How does a protein grip a surface where exposed aromatic rings lie among flexible, positively charged lysines? That is the problem this site on cold shock-like protein CspE poses for a nanobody. Every structure and binding effect here is computed, a presumably reasonable guess rather than a measurement.

Target sequence: MSKIKGNVKWFNESKGFGFITPEDGSKDVFVHFSAIQTNGFKTLAEGQRVEFEITNGAKGPSAANVIAL

Starting nanobody: EVQLVESGGGLVQPGGSLRLSCAASGFTFSNYIMYWVRQAPGKGLEWVATILDDGSYTYYVDSVKGRFTISRDNAKKSLYLQMNSLRAEDTAVYYCARDLYEVDSRRESPSDDLYRGQGTLVTVSS

Numbering is sequential along each chain, not by an antibody scheme. Mutations are always in the binder, and each variant is built from and compared with the reference, the best design so far.

Problem: Binder Y35, in CDR1, rests against target K59. What happens to affinity with Y35Q?

Solution: Predicted affinity falls. Glutamine keeps the contact and hydrogen-bonds to that lysine's backbone, but may cover its hydrocarbon stem less well than a ring.

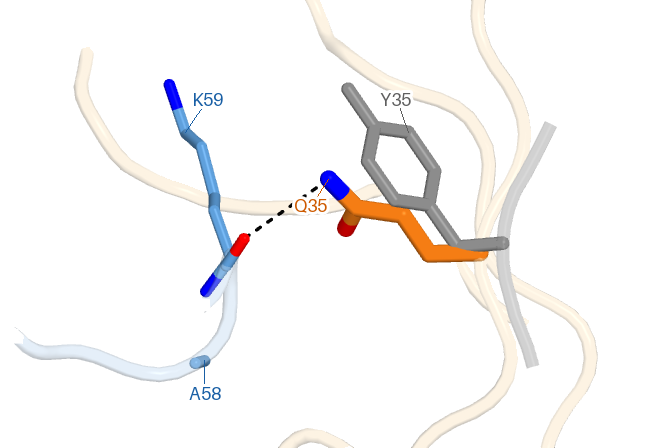
Y35Q beside target A58 and K59, with the old side chain gray, the new one orange and target residues blue. In every panel, a dashed line is a polar contact in that particular model; the discussion ignores those that don't recur across predictions.

Problem: Y57 in CDR2 touches target F19, and V103 in CDR3 touches target K15 and F17. Would Y57V with V103W bind any differently?

Solution: Yes, far more weakly, by prediction. The pose changes, with valine meeting target H32 and tryptophan finding no stable partner. Its bulk may not fit, though either mutation could be responsible.

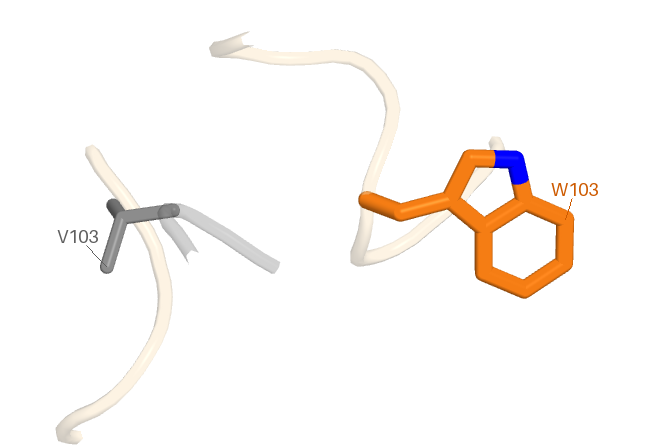
V103W, with the old binder overlaid on the new pose and no target residue near enough to draw.

Problem: R106 in CDR3 lies against target F33 and F41 and hydrogen-bonds to the target backbone at E13 and K42. Is R106G a help, a hindrance or neither?

Solution: A large predicted hindrance. The binder can no longer be placed reliably, suggesting that a long side chain helps anchor this loop.

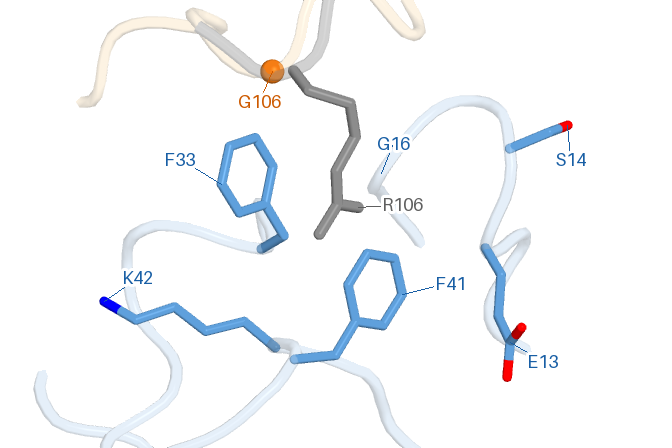
R106G overlaid on the earlier pose, with target E13, F33, F41 and K42.

Problem: Y59 in CDR2 touches target P61. In CDR3, D104 grazes target S14 and K15, while S109 contacts target H32 and K59. What do Y59I, D104G and S109Y do to the interaction?

Solution: They tighten the modelled interaction, and this variant becomes the reference. Isoleucine meets target F19, glycine makes a backbone hydrogen bond with target K15, and tyrosine covers target F30, H32 and K59. Added aromatic packing plausibly helps, but the credit cannot be divided.

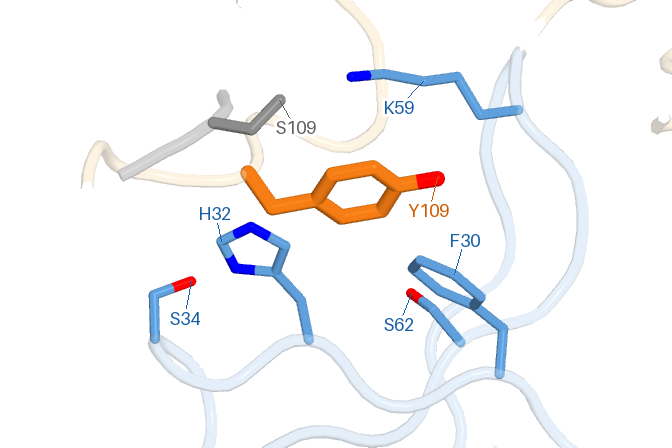
S109Y among target F30, H32 and K59.

Problem: Binder G104 and Y109 hold those contacts, and R106 leans on target F33 and F41. How does affinity respond to G104D, R106D and Y109S?

Solution: Computed affinity falls sharply. Both aspartates make little contact, and serine offers only a hydrogen bond to target K59. Uncovering the target's rings is a likely cost.

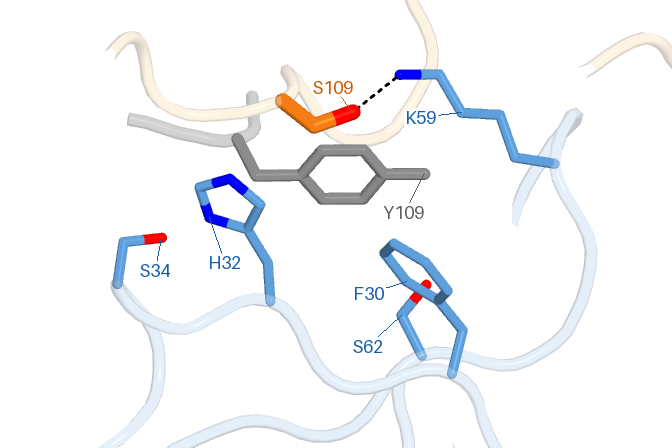
Y109S among target F30, H32 and K59.

Problem: I33 in CDR1 touches target F17 and F30, I59 touches target F19, and V103 touches target K15 and F17. Would I33L, I59M and V103A alter binding?

Solution: Yes, it is predicted to weaken. Leucine keeps both partners and methionine adds target P61, but alanine loses target K15. The combined shapes may fit less snugly.

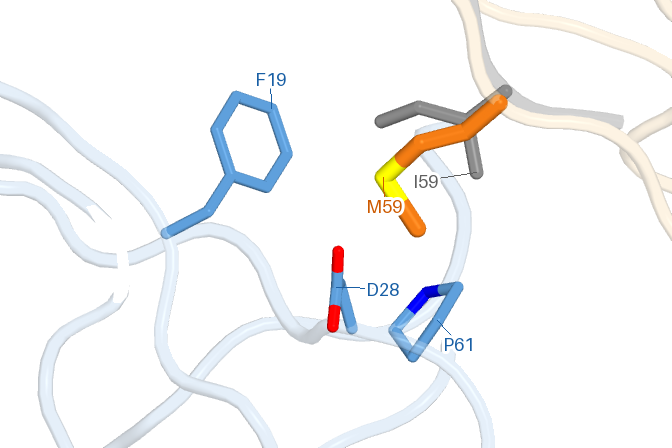
I59M with target F19, D28 and P61.

Problem: D54 in CDR2 forms a salt bridge with target K15. What is your verdict on D54W?

Solution: A major hindrance to predicted binding. Tryptophan only brushes the lysine, and binder D53 stops packing against it. Bulk apparently cannot replace the charge pair.

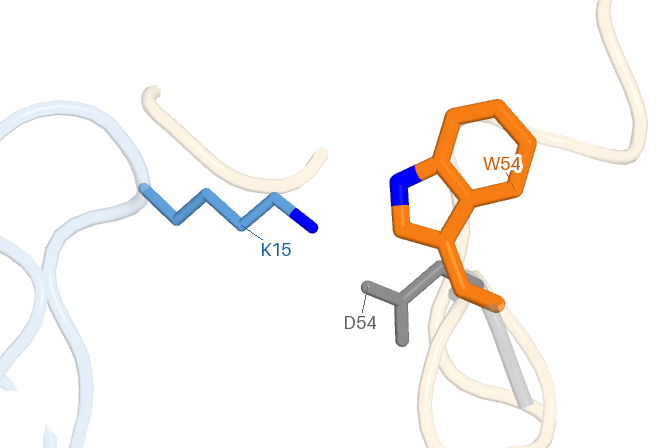
D54W beside target K15.

Problem: L52 in CDR2 sits against target W10, F17 and F19. What does L52I do to the interaction?

Solution: It tightens the computed interaction and is carried forward. Isoleucine touches the same rings, while binder W47 gains target K27 and binder Y57 gains packing with target K9. Branching nearer the backbone may seat the loop better.

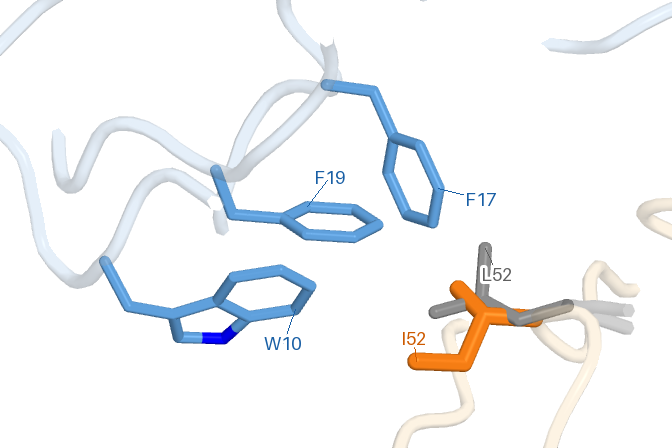
L52I against target W10, F17 and F19.

Problem: S111 in CDR3 shares a backbone hydrogen bond with target K59. What happens to affinity with S111D?

Solution: Predicted affinity holds steady, so the reference stays. Aspartate bonds to target T55 instead, perhaps an even trade.

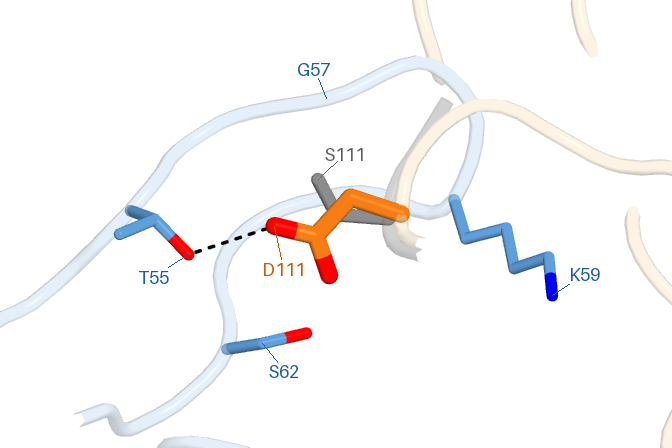
S111D with target T55, G57, K59 and S62.

Problem: In CDR3, R107 skims target H32, F33 and S34, and the backbone of D113 bonds to target K59. Would R107N with D113N bind differently?

Solution: No, essentially no differently in the prediction. Both asparagines make only glancing contact, suggesting that neither original side chain contributes much.

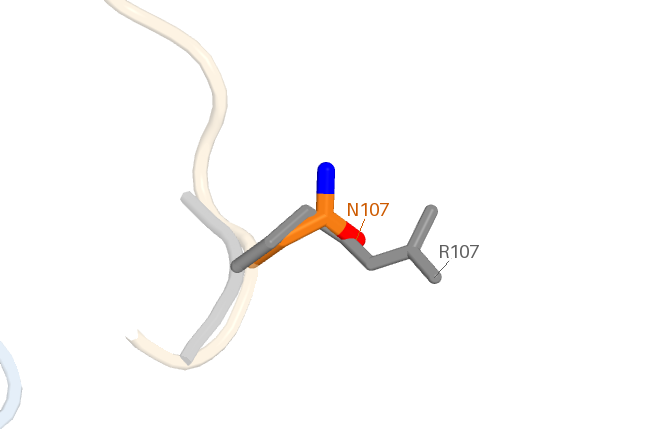
R107N, with no target residue near enough to draw.

Problem: Binder Y35 still rests on target K59. Does Y35H help, hinder or neither?

Solution: Neither, as modelled. Histidine keeps the contact, so one ring seems able to stand in for another.

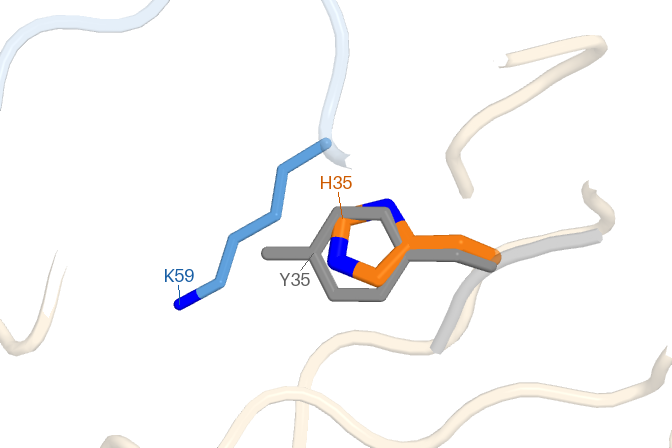
Y35H beside target K59.

Problem: Binder Y57 hydrogen-bonds to target K9 and D28 and lies against target K9, W10 and F19. What does Y57N do to the interaction?

Solution: Nothing notable; the predicted interaction holds. Asparagine retains target W10 and F19 but loses both hydrogen bonds, which may therefore be worth little.

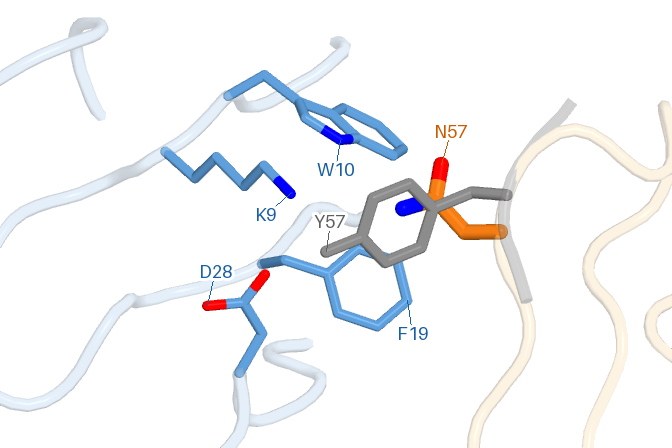
Y57N with target K9, W10, F19 and D28.

Problem: E108 in CDR3 hardly reaches target H32 and S34. What becomes of affinity with E108Q?

Solution: Computed affinity is about unchanged. Glutamine just brushes target S34, so the charge probably matters little here.

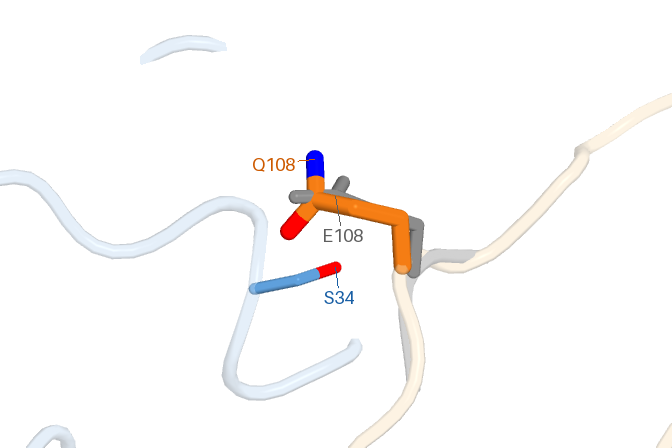
E108Q near target S34.

Problem: Binder Y35 touches target K59, which also bonds to the backbone of P110 in CDR3. Would Y35L with P110G change binding?

Solution: Yes, it is predicted to strengthen, and both mutations join the reference. Both lysine contacts persist, while binder Y109 gains target S62 and binder I52 loses target F19. Leucine may suit the lysine's stem, or glycine may let the loop settle.

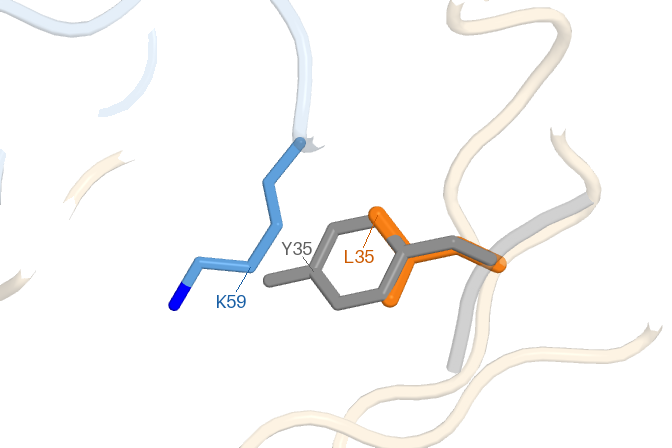
Y35L beside target K59.

Problem: In CDR2, D53 pairs with target K15, Y57 contacts target K9, W10, F19 and D28, and I59 touches the last two. How would you judge D53F, Y57N and I59E together?

Solution: A severe predicted hindrance, leaving no dependable pose. Since Y57N alone is tolerated on an earlier reference, suspicion falls on removing a salt bridge and putting a negative charge near target D28.

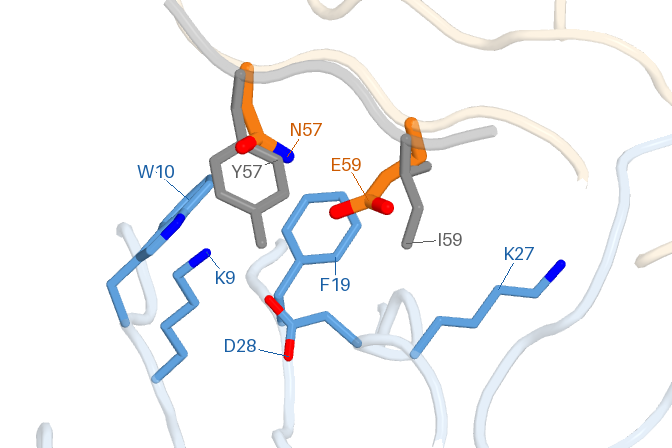
Y57N and I59E with target K9, W10, F19, K27 and D28.

Problem: Binder L35 touches target K59. In CDR3, D99 forms a salt bridge with that lysine, and D112 bonds to the backbone of target A58. What do L35V, D99Y and D112K do to the interaction?

Solution: They loosen it greatly in the prediction. Tyrosine meets target F30 and K59, but valine and the new lysine scarcely make contact. Removing two acids around a positive charge is the likely trouble.

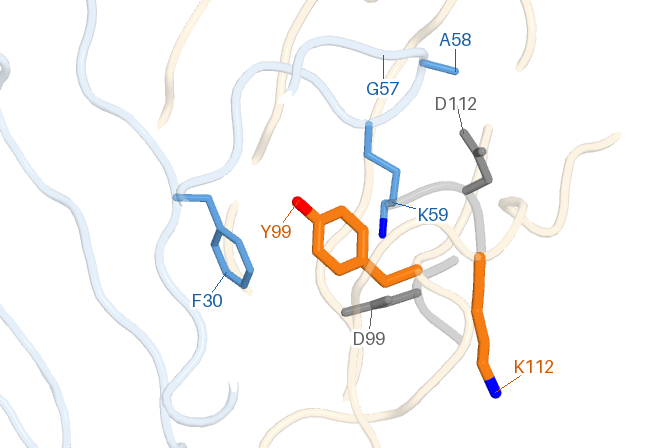
D99Y and D112K with target F30, G57, A58 and K59.

Problem: Binder Y57 contacts target K9, W10, F19 and D28, and R106 rests on target F33. What happens to affinity with Y57Q and R106M?

Solution: Expected affinity holds steady. Glutamine reaches the same four partners and methionine keeps target F33, suggesting that length matters more than positive charge at binder position 106.

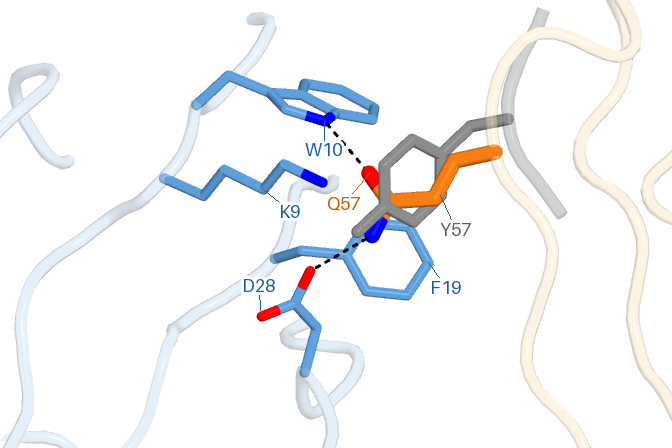
Y57Q with target K9, W10, F19 and D28.

Problem: Binder I33 touches target F17 and F30, and Y57 hydrogen-bonds to target K9 and D28. Would I33F with Y57F bind any differently?

Solution: Yes, more weakly, as computed. Both rings keep their neighbours, but those hydrogen bonds vanish, as does the salt bridge from binder D54 to target K15. Because Y57N loses the same hydrogen bonds harmlessly, crowding by I33F is the likelier cause.

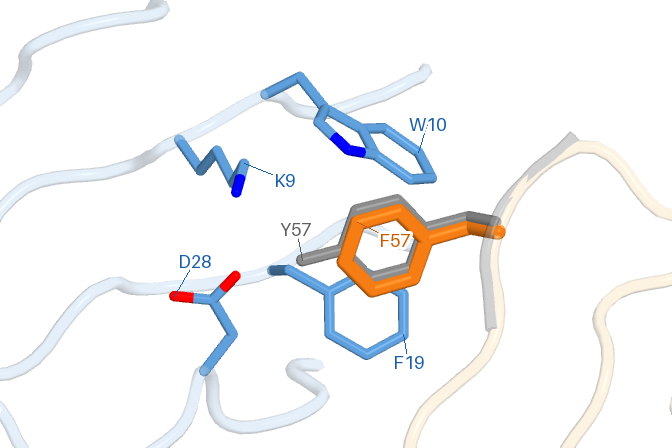
Y57F with target K9, W10, F19 and D28.

Problem: Binder Y109 covers target F30, H32, K59 and S62, G110 bonds to target K59, and D112 holds target A58. Do Y109H, G110A and D112N help, hinder or neither?

Solution: They hinder predicted binding. The hydrogen bonds survive, but histidine loses target K59 and S62, and asparagine no longer packs against target A58. Reduced coverage may explain it.

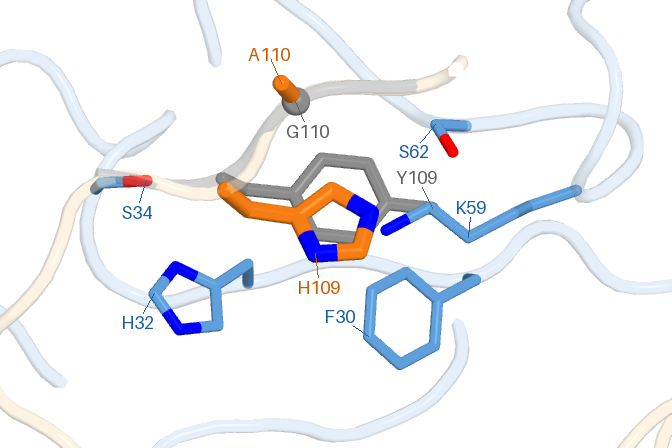
Y109H and G110A with target F30, H32, S34, K59 and S62.

The best design carries Y35L, L52I, Y59I, D104G, S109Y and P110G. It is predicted to bind far better than the start, with a confidently modelled interface.

Final nanobody: EVQLVESGGGLVQPGGSLRLSCAASGFTFSNYIMLWVRQAPGKGLEWVATIIDDGSYTIYVDSVKGRFTISRDNAKKSLYLQMNSLRAEDTAVYYCARDLYEVGSRREYGSDDLYRGQGTLVTVSS

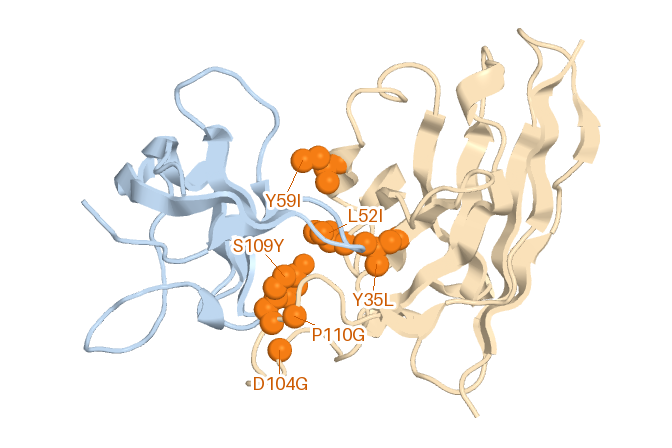
The final complex, target pale blue and binder pale orange, with side chains that differ from the start as orange spheres.

The predictions favor a binder that covers the target's rings with compact, branched side chains: I33, I52, I59 and V103 lie across target W10, F17, F19 and F30. They also favor tyrosine at binder position 109, over target F30 and H32, and a long side chain at 106 against target F33.

The target's lysines call for acids, with binder D53 and D54 at target K15 and binder D99 at target K59. Binder L35, framework W47, L114 and the CDR3 backbone enclose that second lysine, and glycines at 104 and 110 offer backbone hydrogen bonds to the two. Binder positions 57, 107, 108, 111 and 113 tolerate some polar replacements. The predictions argue against removing the paired acids, glutamine at 35 or a short residue at 106 and, less certainly because these mutations come in groups, against bulky rings at 33 or 103 and an acid at 59.